Interviewer: The target is a sensory transduction regulator from Tsukamurella: MSDPGARFDVLRRRLESALGTVVPLRRDGEGTIRIEFGEAPASVQVYELTDGIDVYAVTQVIALDLPLTDQLVSDVEAAGESVQFGTLRLMRREVSADLVLQYTFPASELGGDALRDFVAFLLSQGLNARKRLVA

The starting minibinder is: SLKELIKKLAIEAFRMLKENGASFKEVKKFLRENVDDKVGSFIEFLVYLFYNKGYSVEEFEKEIKELLQ

Folding the sequences together gives this model.
Amino acid sequence: MSDPGARFDVLRRRLESALGTVVPLRRDGEGTIRIEFGEAPASVQVYELTDGIDVYAVTQVIALDLPLTDQLVSDVEAAGESVQFGTLRLMRREVSADLVLQYTFPASELGGDALRDFVAFLLSQGLNARKRLVA
Amino acid sequence: SLKELIKKLAIEAFRMLKENGASFKEVKKFLRENVDDKVGSFIEFLVYLFYNKGYSVEEFEKEIKELLQ
Repeated sequence: MSDPGARFDVLRRRLESALGTVVPLRRDGEGTIRIEFGEAPASVQVYELTDGIDVYAVTQVIALDLPLTDQLVSDVEAAGESVQFGTLRLMRREVSADLVLQYTFPASELGGDALRDFVAFLLSQGLNARKRLVA
Repeated sequence: SLKELIKKLAIEAFRMLKENGASFKEVKKFLRENVDDKVGSFIEFLVYLFYNKGYSVEEFEKEIKELLQ
């Protein structure tokens, strides 16, 4: 495969095939896979981390436009300690923040049912974090 | 190189779990202190995967070196 875009498209199709039977998903104009998952939708990008090593990079939007307070920062830090896979991250603005869960993993080691189950687990973690952090 | 750093940290992280009694949380902290989150999560995933497959440190080292040639 001589075209990096074609290589990444194969990996996108693998993810779509793995997840498409259990969650609604679509591809946007830049090739990002958009996943509907309850109140916390996600996106997956495919890119080369380093020479010949491709990854899936998952970003899940846990909550938007939260008031940025010291209590929120403390609560997110505490909740992050119980997240097994991924990083809870506040994307801060002046008086508000969006909360995301991010995780990057190899595109080559899981396929089929294992890939589906792992991504579903990641996204379920995000919904659980939302329940704890958003009243 | 980034590949060499990844191999070094992955092997060390795996040894922490397998031989030194570390928890997975301790491995996550080790990785967070040494690399950015994207690289750290990549290493963490590989360590978790092969640890659960029952690999020895020696088997993991061989696998990671081959994977990251």

Designer: Every structure and outcome here comes from computation, and none has been confirmed by experiment.

Interviewer: Should K7R/E44A/L49Y be avoided?

Designer: Yes, predicted binding drops sharply. On binder helix 3, Glu44 hydrogen-bonds to target Tyr103, which alanine's side chain cannot do. Binder Leu49 rests against target Glu109, whereas Tyr49 shifts to target Leu110. Binder position 7 makes no lasting contact either way. Binder Phe42 also loses its backbone hydrogen bond to target Thr104, so helix 3 may be less well anchored.

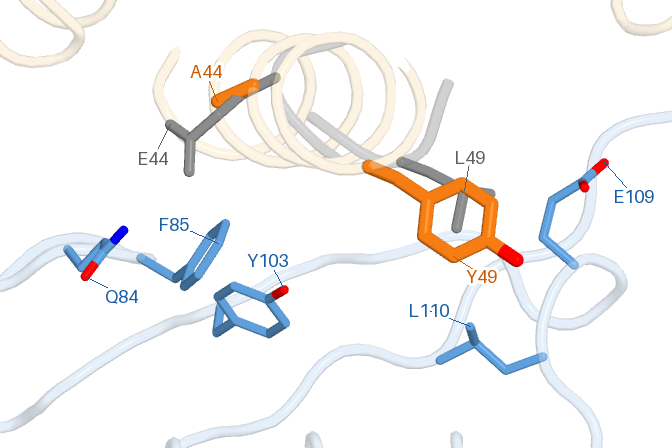
E44A and L49Y near target Tyr103, Glu109 and Leu110, with old side chains gray, new ones orange and target residues blue. In every panel, a dashed line is a polar contact in that particular model; only those that persist from model to model count as bonds in the text.

Interviewer: After K38R/S41M, how well does the binder bind?

Designer: Much less well, by prediction. Binder position 38 only grazes the target with either residue. Binder Ser41 hydrogen-bonds to the backbone of target Thr104; Met41 gives that up and lies against target Gly86, Gln102 and Tyr103. The bond from binder Glu44 to Tyr103 disappears again, which may contribute.

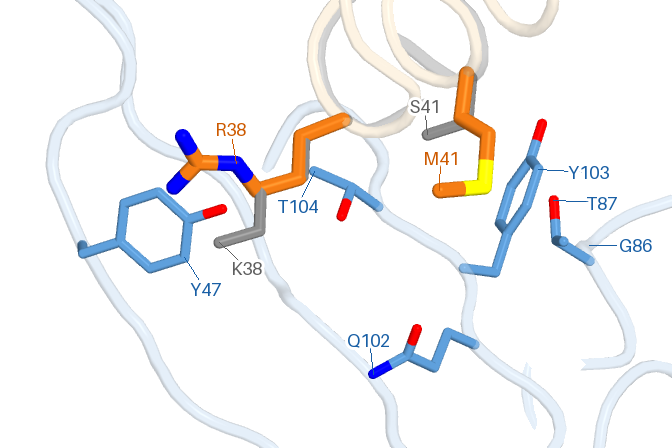
S41M and K38R with target Tyr47, Gly86, Gln102, Tyr103 and Thr104.

Interviewer: Does the K25R/V39W/S41Y mutant retain, exceed or fall short of the working design's binding?

Designer: It is predicted to fall far short. Originally, binder Lys25 and Ser41 bond to the target backbone at Glu81 and Thr104, and binder Val39 brushes target Leu49. All three swaps add bulk, but the mutant cannot be placed reliably on the target, so its contacts offer no explanation.

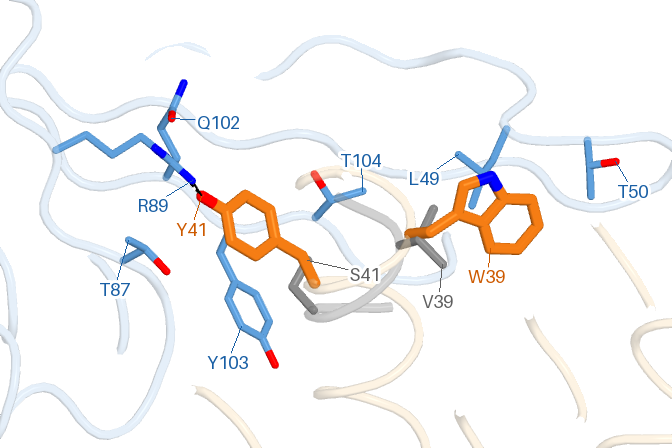
S41Y and V39W with target Leu49, Tyr103 and Thr104.

Interviewer: Would moving to L2W/E44I improve our hit?

Designer: No, it is a large predicted setback. Binder Leu2 normally touches target Thr50, and isoleucine cannot reproduce binder Glu44's hydrogen bond to target Tyr103. This mutant's placement is also uncertain, so blaming that bond is conjecture.

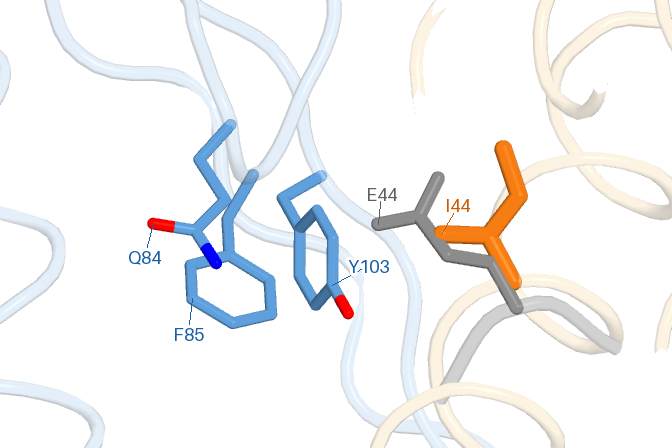
E44I with target Gln84, Phe85 and Tyr103.

Interviewer: Does F24N/K38S/L49Y leave affinity intact?

Designer: No, predicted affinity drops. Phe24, on binder helix 2, covers target Gln84 and Phe85, while the smaller, polar asparagine only skims Gln84. Binder Ser38 stays peripheral, Tyr49 again moves to target Leu110, and binder Glu44 loses its bond to target Tyr103. Lost aromatic packing is one plausible cause among several.

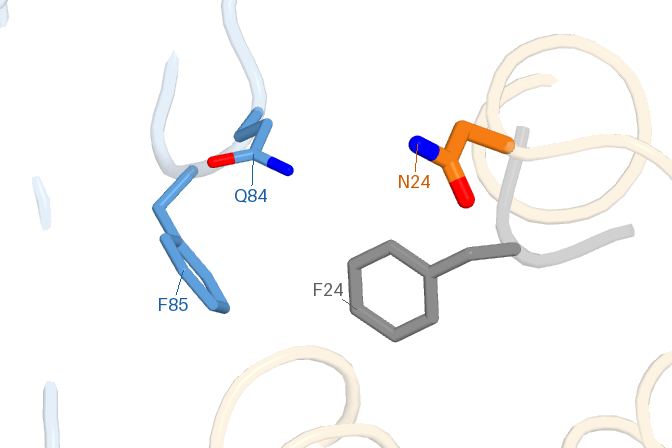
F24N with target Gln84 and Phe85.

Interviewer: Is K28N/K29Y something to avoid?

Designer: Yes, modelled binding weakens. Binder Lys28 donates hydrogen bonds to the target's loop backbone at Val83 and Gln84. Asn28 holds no contact, probably because it is too short. Neither lysine nor tyrosine at binder position 29 engages the target consistently.

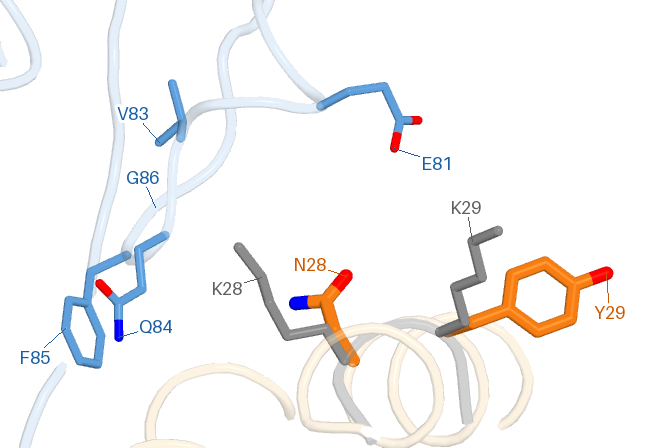
K28N and K29Y with target Glu81, Val83 and Gln84.

Interviewer: How well does it bind after E44G/L67F?

Designer: Less well, the prediction says. On binder helix 4, Leu67 hardly reaches the target, while Phe67 settles against target Pro106 and Glu109. But binder Gly44 loses the bond to target Tyr103, and glycine tends to loosen helices. Those costs may outweigh the added packing.

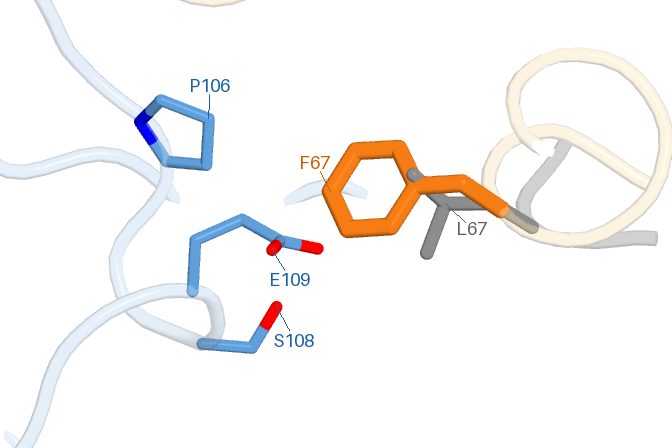
L67F with target Pro106, Ser108 and Glu109.

Interviewer: Does K38A/E44D match, exceed or fall short of the working design?

Designer: It exceeds it in predicted binding and replaces the starting sequence as the working design. Binder Asp44 keeps the bond to target Tyr103 with a shorter acidic side chain. Binder Ala38 still brushes target Tyr47 and Thr104, and now Leu49 too. Binder Phe45 gains a backbone hydrogen bond to Tyr103 and contact with target Glu109. Perhaps the smaller residues let helix 3 sit more snugly, though neither swap is tested alone.

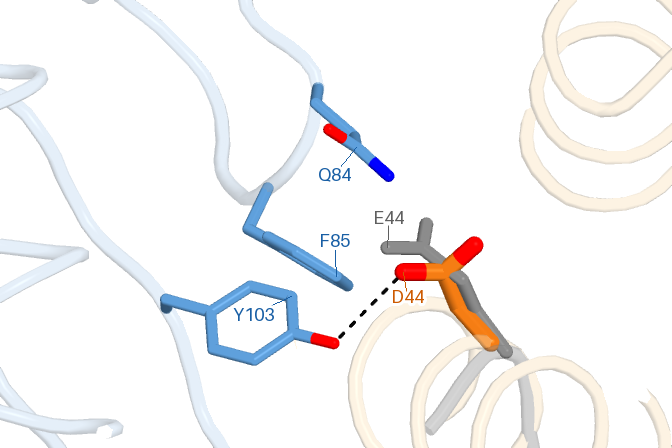
E44D with target Gln84, Phe85 and Tyr103.

Interviewer: Would adopting I11L/K29R improve our hit?

Designer: Yes, it is a predicted improvement, and both swaps carry forward. Binder Lys29 has no regular partner, but Arg29 forms a salt bridge with target Glu81. Binder Asp37 also gains a hydrogen bond to target Thr87. Binder position 11 stays off the interface, making the charge pairing an attractive, unproven explanation.

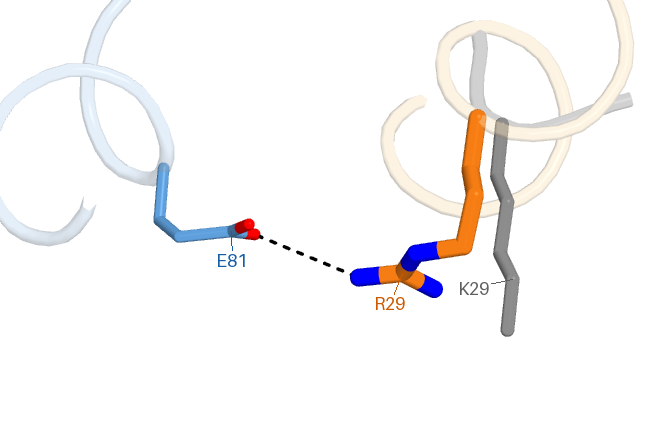
K29R with target Glu81.

Interviewer: Is affinity unchanged by L17M/R32K/Q69S?

Designer: No, computed affinity actually rises, and this becomes the working design. Binder Lys32 lightly touches target Thr87, where Arg32 has no stable contact; binder positions 17 and 69 remain unengaged. Elsewhere, binder Phe24 regains its packing against target Gln84 and Phe85, and binder Ser41 adds a backbone bond to target Tyr103, though the new Asp37 bond goes. Any benefit seems indirect.

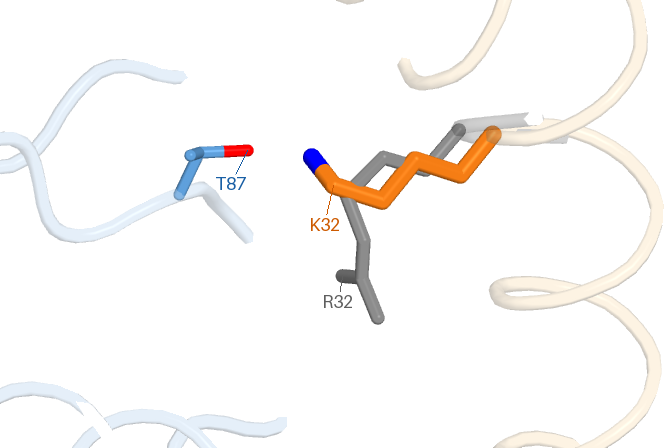
R32K with target Thr87.

Interviewer: Should we steer clear of S41Q/F42Y/D44K?

Designer: Yes, expected binding falls steeply. Binder Gln41 adds hydrogen bonds to target Thr87 and Gln102. Binder Tyr42 keeps phenylalanine's contacts with target Leu49, Ile53, Val55 and Pro106, but loses the backbone bond to Thr104. Binder Lys44 reverses the charge, and both it and Phe45 lose their bonds to target Tyr103. The new bonds apparently cannot make up for the old ones.

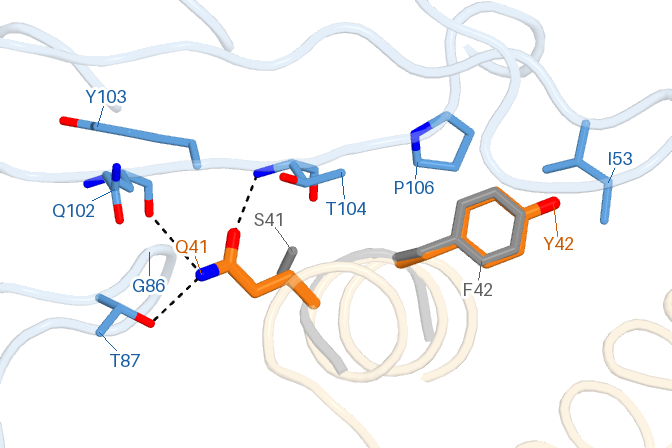
F42Y and S41Q with target Ile53, Thr87, Gln102, Thr104 and Pro106.

Interviewer: After Y48W/L68K, how good is binding?

Designer: It is predicted to be much poorer. Binder Trp48 still meets target Phe85 but lacks tyrosine's hydrogen bond to target Gln84. Binder Leu68 leans on target Ile53, while the charged Lys68 leaves that nonpolar partner and only grazes target Gly52 and Ser108. Either loss could matter.

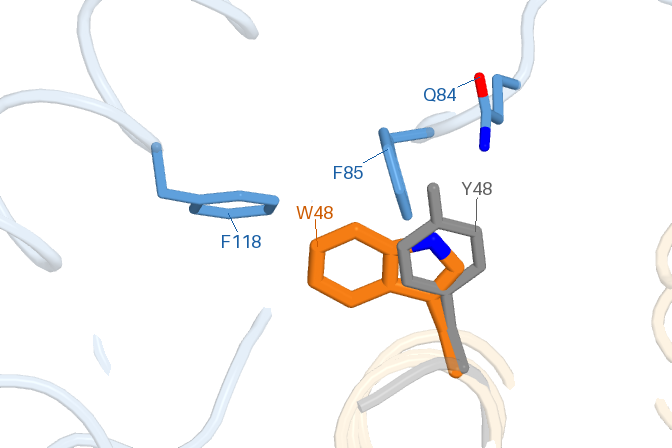
Y48W with target Gln84, Phe85 and Phe118.

Interviewer: Does S41Y/L68I retain, exceed or fall short of the working design's binding?

Designer: It roughly retains it in the prediction, and the working design stays. Binder Ile68 preserves the contact with target Ile53. Binder Tyr41 loses serine's bond to target Thr104, but lies against Gly86, Tyr103 and Thr104 and bonds to Thr87 on the target. So position 41 can accept bulk here, and tyrosine alone need not explain the K25R/V39W/S41Y result.

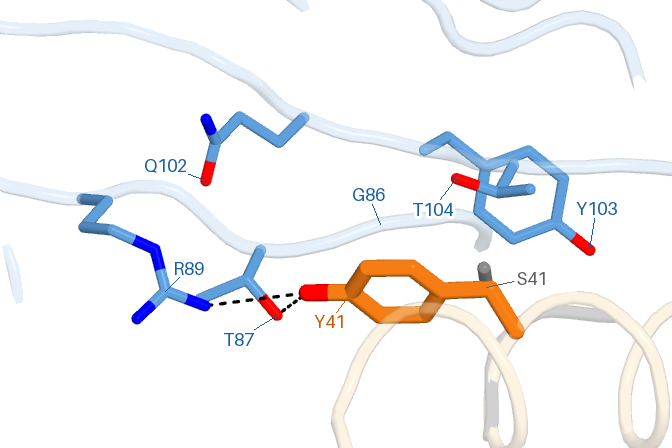
S41Y with target Gly86, Thr87, Tyr103 and Thr104.

Interviewer: Would switching to A13G/A22S improve our hit?

Designer: No, it is computed to be a sideways move and is not kept. Binder position 13, in helix 1, and position 22, in a loop, have no persistent target contact before or after.

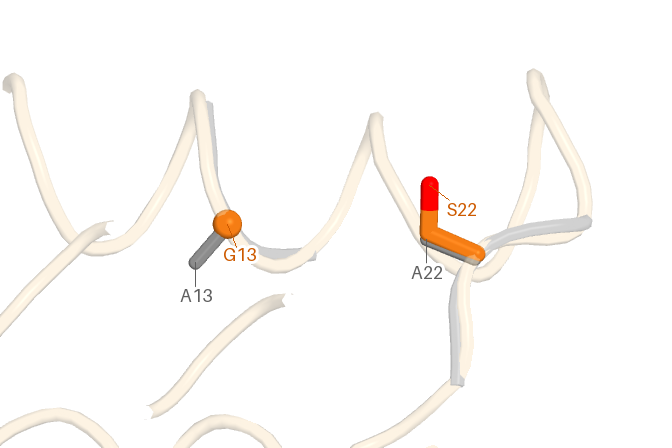
The binder swaps A13G and A22S.

Interviewer: Does L2E/L49Y/L67F leave affinity intact?

Designer: No, modelled affinity drops a long way. Binder Glu2 keeps only a trace of leucine's contact with target Thr50. Binder Tyr49 again trades target Glu109 for Leu110, while binder Phe67 gains packing against target Ile53, Pro106 and Glu109. Every mutant containing L49Y fares worse, which makes it suspect, though it never appears alone.

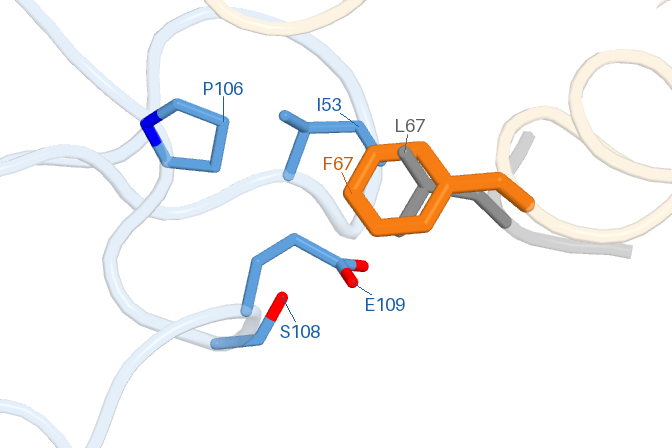
L67F with target Ile53, Pro106 and Glu109.

Interviewer: Should K8R/A13G be avoided?

Designer: Not necessarily; it is predicted to be neutral, and the working design is unchanged. Both positions lie in binder helix 1, and neither the old nor the new residues settle against the target.

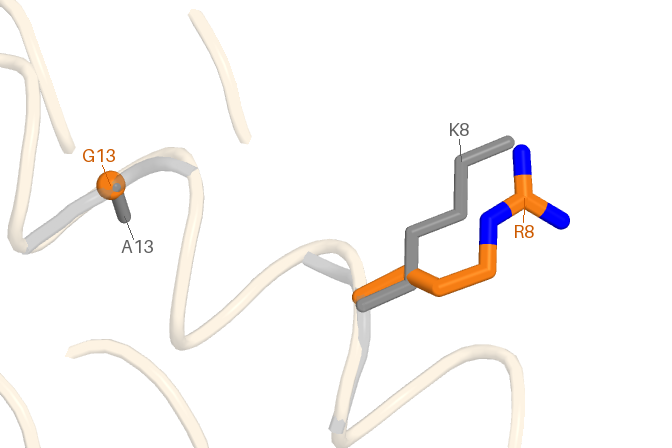
The binder swaps K8R and A13G.

Interviewer: Which design is best overall?

Designer: The one carrying I11L/L17M/K29R/R32K/K38A/E44D/Q69S, predicted to bind far better than the start, with a confidently modelled interface: SLKELIKKLALEAFRMMKENGASFKEVKRFLKENVDDAVGSFIDFLVYLFYNKGYSVEEFEKEIKELLS

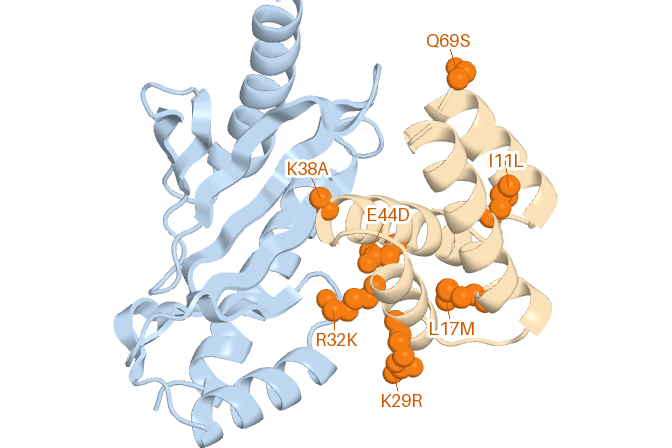
The final complex, with the target pale blue, the binder pale orange and side chains that differ from the start as orange spheres.

Interviewer: What does this target want from a binder?

Designer: The predictions favor an aromatic core on binder helix 3. Phe42 covers target Leu49, Ile53, Val55 and Pro106, while binder Phe45, never swapped, meets target Tyr103, Phe105, Leu110 and Phe118. Beside them, the binder does best with a small Ala38 and an acidic residue at 44 bonding to target Tyr103. Binder Ser41 bonds to the target backbone, although tyrosine can be tolerated there.

Around target Gln84 and Phe85, they favor the binder's aromatic Phe24 and Tyr48, plus a long Lys28 to reach the loop backbone. Target Glu81 suits a positive partner: binder Arg29 when first introduced, Lys25 in the final model. Binder Asp37 pairs with target Arg89, and nonpolar binder residues at 2 and 68 cover target Thr50 and Ile53.

The predictions argue against removing the binder's acid at 44, shortening 24 or 28, charging 2 or 68, or introducing F42Y, Y48W or L49Y. Each warning comes from combined swaps, so individual blame remains uncertain. Overall, they favor preserving the hydrogen bonds to target Tyr103 and Thr104 over adding contacts at their expense.